Substitutions in a minibinder against NADH dehydrogenase [ubiquinone] 1 alpha subcomplex subunit 5

The target was NADH dehydrogenase [ubiquinone] 1 alpha subcomplex subunit 5, from Boreoeutheria.

Target sequence: MAGLLKKTTGLVGLAVCESPHKRLRILYTKILHVVQQMPKSAAYRKYTEQITNEKLSMVKVESDVKKLEDQLQGGQIEEVILQAENELSWQEK

Starting minibinder: QSEFEEIAELLSDPDITKEELEAAMRRAERLAREKAKGKSPEAEAGRQQAQQFKLLKARWAGIKSEREREVFRRVLLEAFDEFIAAVNQ

Predicted starting complex, target first:
């Protein structure tokens, strides 16, 4: 319901996401799986795992999209989704 | 090394500025690349660590929150301490 209340993000090329919690859970889970292929000692893995686990925890607990946006500090939830998509794409290179 | 100790001291400060953290990260990567020369185990550790600092540097530009910056600082410090231990054997 949260993402269904607005009709635009106000950002060129960035459409409203109707299921942001579901999308973010999928993306963060994929990011974790990719970085877990690296050694545990790898600094990038340590950073990415810690931040991604924190964000995933927030997504699981906070049902209000506006409050979730405030907690994640990445702008509108669609911007947060785009950032996660870009990170996953960068990691798969 | 005194530069190693200087960088670790800067990274240990939770009040480090954004500009100081960026500078410390660049210095850490440079030191790792300098140690990456040759075929010794220390050189291999240097190459692996330089790659990790490069990956962290690529992620730095997207960090917008103080929470994420603090996590970044702690991870960078830990990585740098591990680097010092690996190259000073």
């Amino acid at each position: 319901m949260a993402g269904l209340l607005k009709k635009t993000t106000g950002l060129v090329g960035l459409a409203v996401c109707e299921s942001p919690h579901k999308r973010l859970r999928i993306l963060y889970t994929k990011i974790l799986h990719v970085v877990q292929q690296m050694p545990k000692s790898a600094a990038y893995r340590k950073y990415t795992e810690q931040i991604t686990n924190e964000k995933l925890s927030m997504v699981k607990v906070e049902s209000d999209v506006k409050k979730l946006e405030d907690q994640l500090q990445g702008g509108q939830i669609e911007e947060v989704i785009l950032q996660a998509e870009n990170e996953l794409s960068w990691q798969e290179k | 090394q005194s530069e190693f100790e200087e960088i670790a001291e800067l990274l240990s400060d939770p009040d480090i500025t954004k500009e100081e953290l960026e500078a410390a990260m660049r210095r850490a990567e440079r030191l790792a690349r300098e140690k990456a020369k040759g075929k010794s185990p220390e050189a291999e550790a240097g190459r692996q660590q330089a790659q990790q600092f490069k990956l962290l540097k690529a992620r730095w530009a997207g960090i917008k929150s103080e929470r994420e910056r603090e996590v970044f600082r702690r991870v960078l410090l830990e990585a740098f301490d591990e680097f010092i231990a690996a190259v000073n054997q």

All structures and effects on binding described here were computed predictions, not measurements.

The first step was R59→Q in the binder's third helix, and predicted binding got better. The arginine had rested against target Y44 and formed a salt bridge with target E87. Glutamine kept the Y44 contact, hydrogen-bonded to E87 and also reached target Y47. A shorter, neutral side chain may have fitted better beside the tyrosines while still offering the glutamate a partner. Q59 was carried forward.

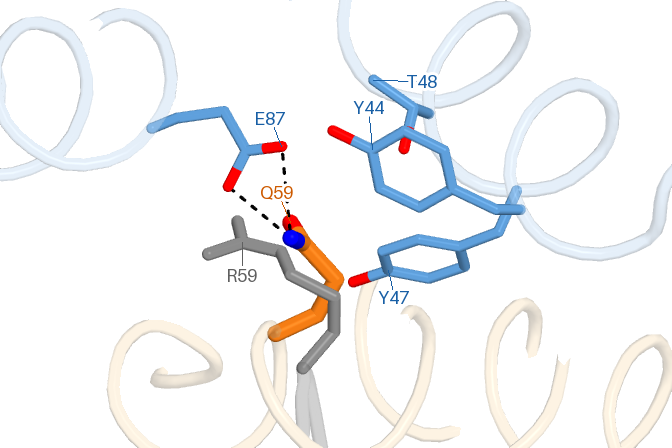
R59→Q with target Y44, Y47, T48 and E87, showing the old side chain in gray, the new one in orange and target residues in blue. Here and below, any dashes link polar atoms that lie close in one sampled model; the description keeps to bonds found in a majority of the models.

With Q59→Y installed, the design was predicted to be a far inferior binder. Tyrosine lost the glutamine's contacts with target Y44, Y47 and E87 and only grazed target I51 and W90. Binder L56 and I63 also came away from target Y47. The ring was probably too bulky and rigid for this spot, and Q59 stayed.

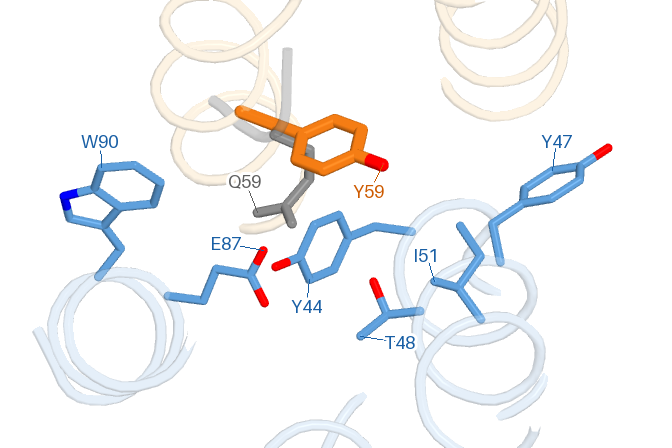
Q59→Y with target Y44, Y47, I51, E87 and W90.

Following E68→K and E82→D, both in the fourth helix, the binder was expected to bind much less tightly, so neither was kept. E68 had lain against target I51 and paired with target K55, whereas lysine merely brushed target Q73 in a shifted pose. Position 82 made only glancing contact before and after. Reversing the charge opposite K55 looked like the main problem, though this step did not isolate it.

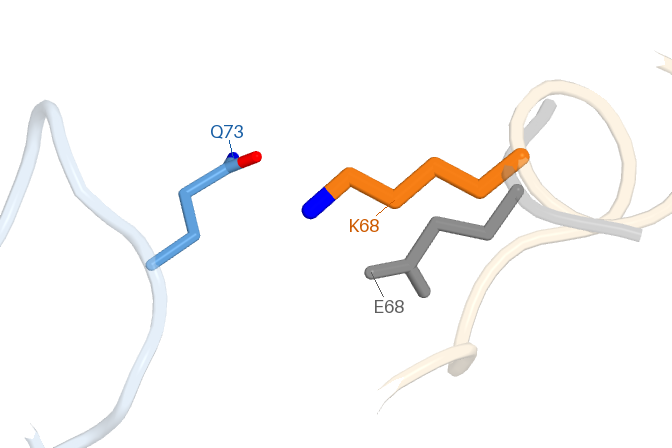
E68→K near target Q73, with the old binder superimposed on the new pose.

When it came to Q59→R together with R74→Y, modelled binding got far worse. The restored arginine bridged to target E87 and contacted target Y47 and T48, but also sat near the positive charge of target K55. In the fourth helix, R74 had skimmed target Q50, and tyrosine found no lasting partner. The result agreed with the earlier preference for glutamine at 59, although either substitution could have contributed. Both were dropped.

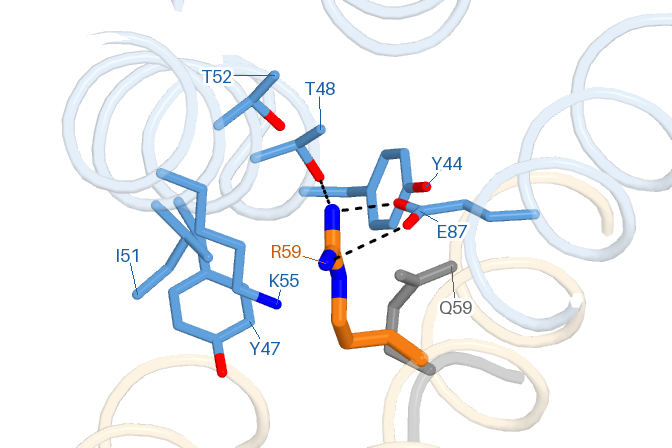
Q59→R with target Y44, Y47, T48, K55 and E87.

With I63→V and E78→L in place, the computed result was a much poorer binder, and the running best stood. I63, in the loop between the third and fourth helices, had leaned on target Y47, while E78 in the fourth helix had paired with target K46. The variant could not be placed reliably on the target, so there were no new contacts to interpret. Reduced hydrophobic reach and the missing charge were both plausible causes.

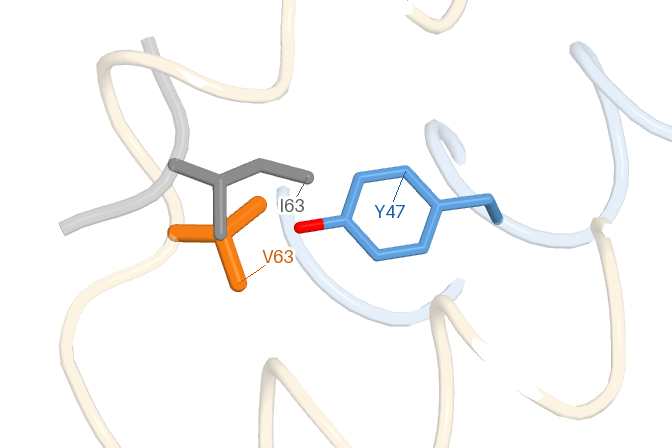
I63→V beside target Y47.

After V75→Y and E78→D in the fourth helix, the binder was predicted to hold the target less tightly, and both were discarded. V75 had nestled against target A43, K46 and Y47. Tyrosine kept K46 and Y47 and hydrogen-bonded to target Q50, but lost A43. Aspartate at 78 preserved the charge without the salt bridge to K46, perhaps because it was one carbon shorter. The two effects could not be separated.

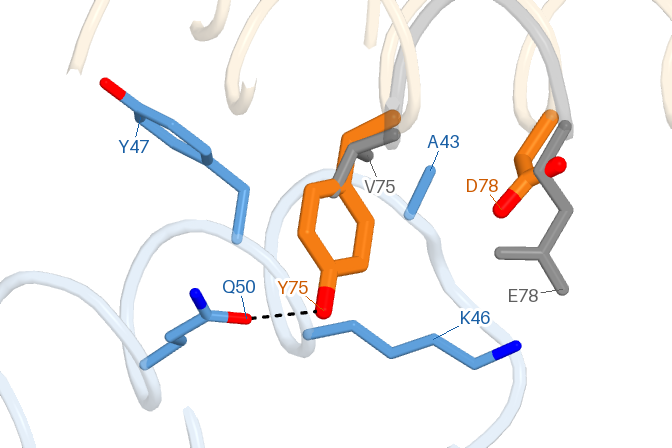
V75→Y and E78→D with target A43, K46, Y47 and Q50.

As for S65→Q with E68→L, predicted binding became far worse. In the loop, glutamine kept the serine's contact with target Q73 and added a hydrogen bond. Leucine at 68, however, held neither target I51 nor K55, and the pose moved, with binder L56 and I63 leaving target Y47. As with lysine at 68, the missing salt bridge was a reasonable suspect. The pair was not kept.

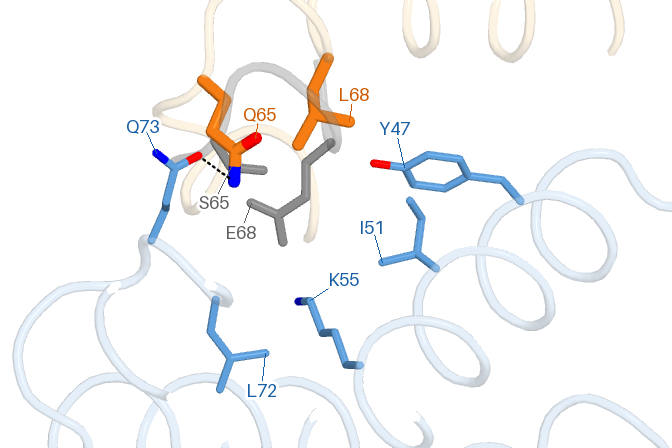
E68→L and S65→Q with target Y47, I51, K55, L72 and Q73.

With R74→H and V75→Q installed, the design was modelled as a far weaker binder and was set aside. Histidine lost the arginine's faint contact with target Q50. Glutamine at 75 behaved much as tyrosine had, staying on target K46 and Y47 while trading A43 for a hydrogen bond to Q50. Binder Q59 also lost its hydrogen bond to target E87. Position 75 seemed to suit a compact, nonpolar side chain, though H74 may have shared the blame.

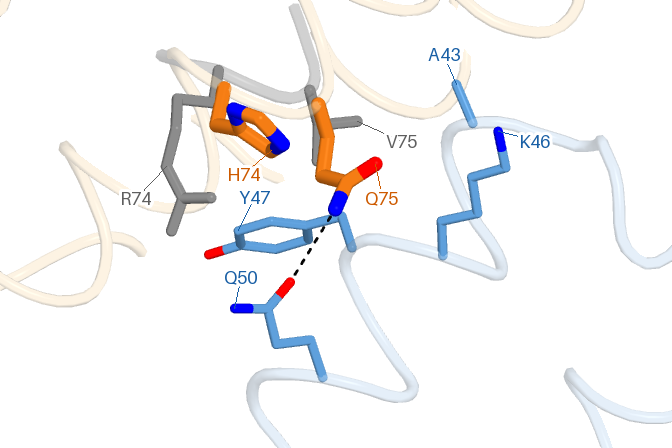
V75→Q and R74→H with target A43, K46, Y47 and Q50.

Following E78→K alone, the binder was expected to bind less tightly. The salt bridge with target K46 gave way to two positive charges close together. Although the new lysine touched target A43, the pose shifted, and binder Q52, L56 and I63 lost their packing against target A42, A43 and Y47, respectively. This single substitution supported the idea that K46 favored an acidic partner, and E78 stayed.

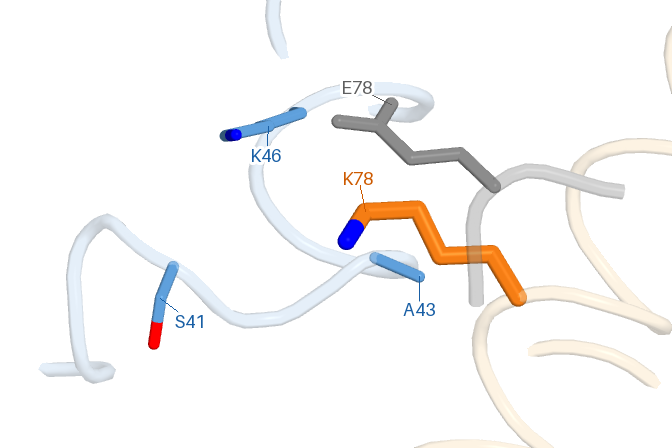
E78→K with target S41, A43 and K46.

When it came to Q51→E and K64→R, computed binding improved, and both joined the running best. Position 51 in the third helix had no stable target contact in either form. In the loop, K64 had touched target G74, and arginine extended that contact to target Q83. Binder E78 also settled against target K46. The broader guanidinium group may have helped, but an indirect contribution from E51 could not be excluded.

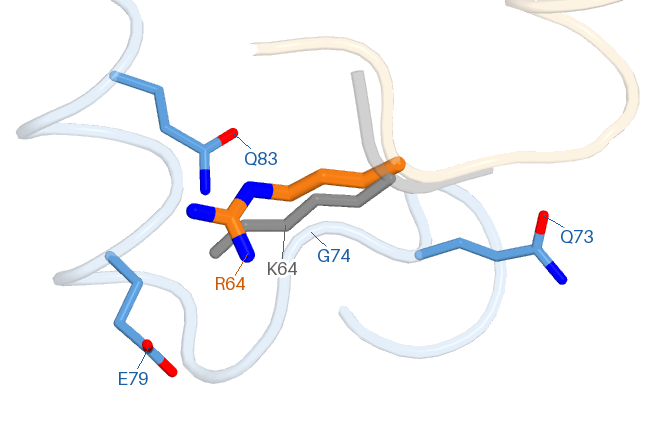
K64→R with target Q73, G74, E79 and Q83.

With E66→R and E78→P installed, the prediction was a far inferior binder, so neither was retained. E66, at the start of the fourth helix, had only grazed target Q73, and arginine made no lasting contact. Proline at 78 lost both the packing and the salt bridge with target K46, and binder E82 lost its bridge to that lysine too. Lacking a backbone NH, proline may also have disturbed the helix.

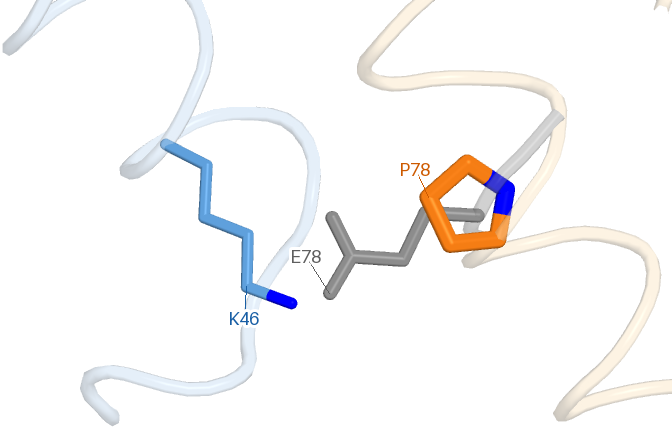
E78→P beside target K46.

Following E9→R and A58→R, the binder was predicted to bind more tightly, and both were carried forward. Position 9 in the first helix had no persistent target contact before or after. In the third helix, A58 had touched target W90, and arginine kept that contact while adding a salt bridge to target E87. Binder R64 meanwhile exchanged its contact with target Q83 for a hydrogen bond to the backbone of target G74. R58 was the likelier contributor, since arginine can lie along a ring while pairing with an acid, but it was not tested alone.

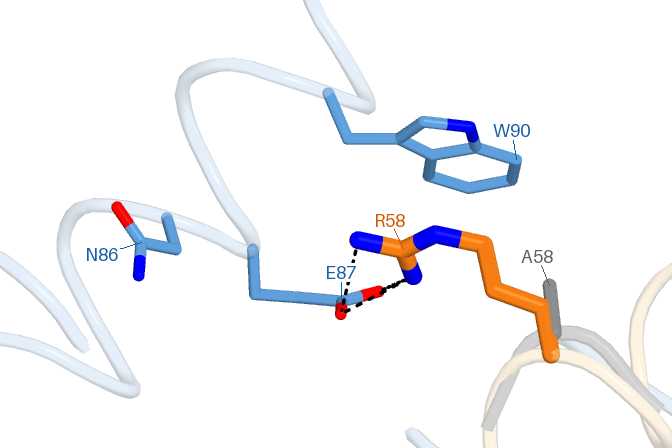
A58→R with target N86, E87 and W90.

In the case of V75→T, modelled binding got far worse, and valine stayed. Threonine has nearly the same shape, with a hydroxyl replacing one methyl group. It remained against target K46 and Y47 and hydrogen-bonded to target Q50, but let go of target A43. Binder L56 and I63 lost target Y47, and binder R58 lost its bridge to target E87. Tyrosine and glutamine had made the same trade at 75, suggesting that a bond to Q50 was poor compensation for snug nonpolar packing.

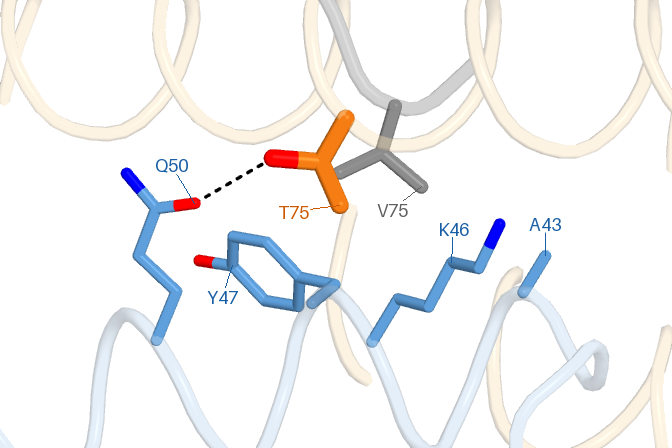
V75→T with target A43, K46, Y47 and Q50.

With Q48→F and V75→T installed together, the design was expected to be a much weaker binder. Binder Q48 had no regular partner, whereas phenylalanine reached from the third helix to target P39. Threonine again lacked the valine's contact with target A43. Binder Q52 also lost its packing on target A42 and its hydrogen bond to the A43 backbone. The added ring did not rescue T75, and both were dropped.

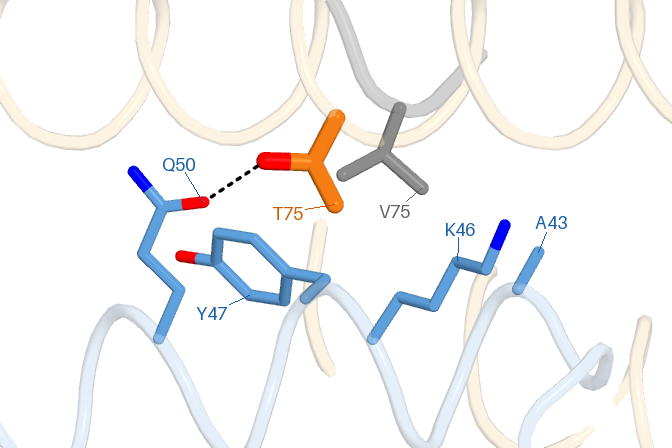
V75→T in the paired substitution, with target A43, K46, Y47 and Q50.

Following Q48→F by itself, the binder was predicted to bind far less tightly. Where glutamine had made no stable contact, the ring lay against target P39 and A42. Binder Q52 again lost A42 and its bond to the target A43 backbone, and binder L56 left target Y47. Phenylalanine apparently gained its contacts at the expense of more useful ones, so Q48 remained.

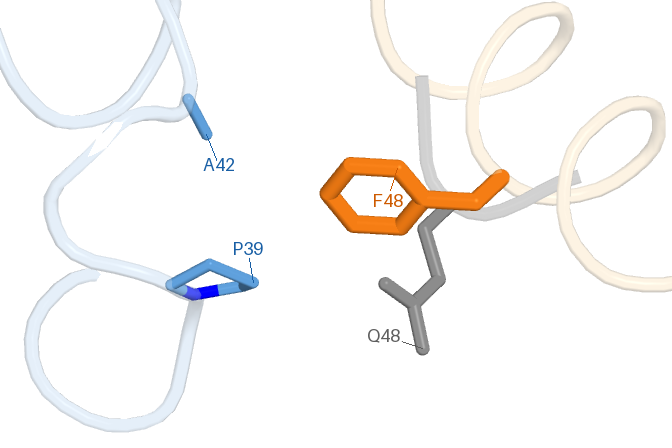
Q48→F near target P39 and A42, with the old binder superimposed on the new pose.

When it came to I7→V with V75→T, computed binding got far worse, and the running best was unchanged. Neither side chain at position 7, in the first helix, engaged the target consistently. Threonine once more swapped target A43 for a hydrogen bond to target Q50, with binder L56, R58 and I63 losing the same contacts as under V75→T alone. That substitution was probably enough to explain the result.

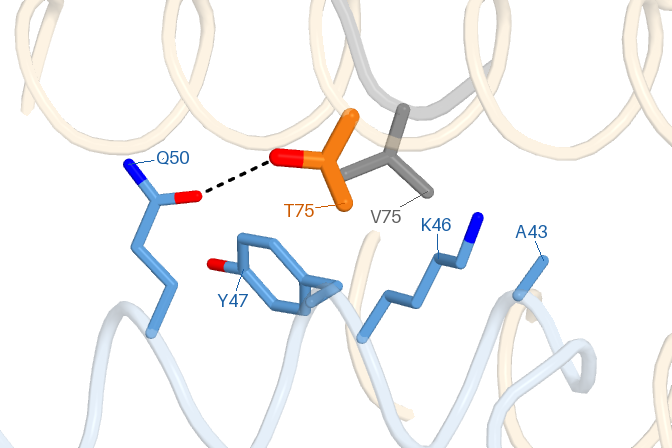
V75→T shown among target A43, K46, Y47 and Q50.

With Q48→F and S65→T in place, the design was modelled as a far inferior binder and was not kept. Threonine touched target Q73 as serine had, while phenylalanine only brushed target P39. Binder Q52 lost its hydrogen bonds to the backbone of target A43 and Y44, and binder L55 left target W90. Given its behavior alone, F48 was the likely cause, leaving the effect of T65 uncertain.

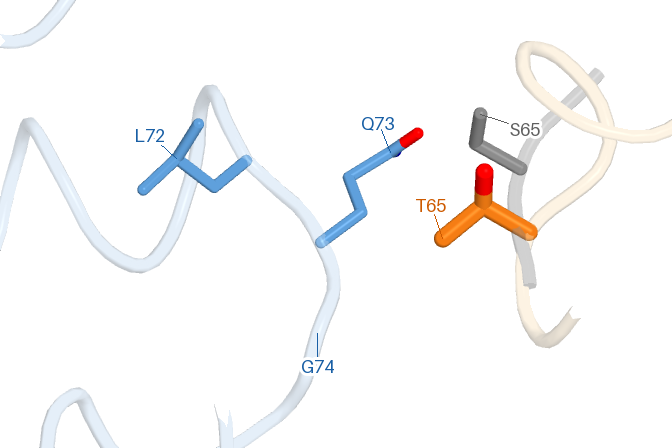
S65→T with target L72, Q73 and G74.

The best design overall carried E9→R, Q51→E, A58→R, R59→Q and K64→R. It was predicted to bind far better than the starting design, with a confidently modelled interface.

Best design: QSEFEEIARLLSDPDITKEELEAAMRRAERLAREKAKGKSPEAEAGRQQAEQFKLLKRQWAGIRSEREREVFRRVLLEAFDEFIAAVNQ

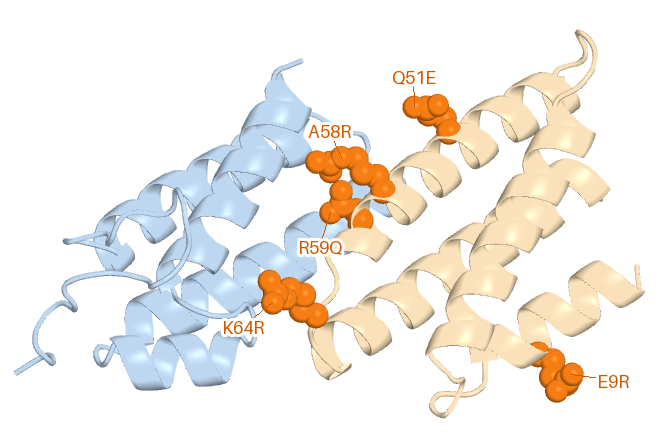
The whole final complex, with the target in pale blue, the binder in pale orange and the side chains that differ from the start as orange spheres.

Taken together, the predictions favored a hydrophobic center built around target Y47, covered by binder L56, I63, V71, F72 and V75, with binder L55 against target Y44 and W90. Position 75 did best as a small, nonpolar valine that also reached target A43. Glutamine suited position 59, where it met the target tyrosines and hydrogen-bonded to target E87, while binder Q52 held the target backbone at A43 and Y44. Several of these positions, including 52, 55, 56, 71 and 72, were never varied, so their roles were inferred from contacts.

Around that center, the predictions favored complementary charges: binder E78 and E82 facing target K46, binder E68 facing target K55, binder R67 facing target E54, and binder R58 facing target E87. In the loop, binder R64 and S65 met target G74 and Q73. They disfavored aromatic rings at binder 48 and 59, polar or bulky residues at 75, and lysine at 78, and every paired substitution that replaced E68 or E78 also fared worse. Many poorer variants gained a contact while pulling L56 or I63 off target Y47, so a new interaction was best judged alongside what it displaced.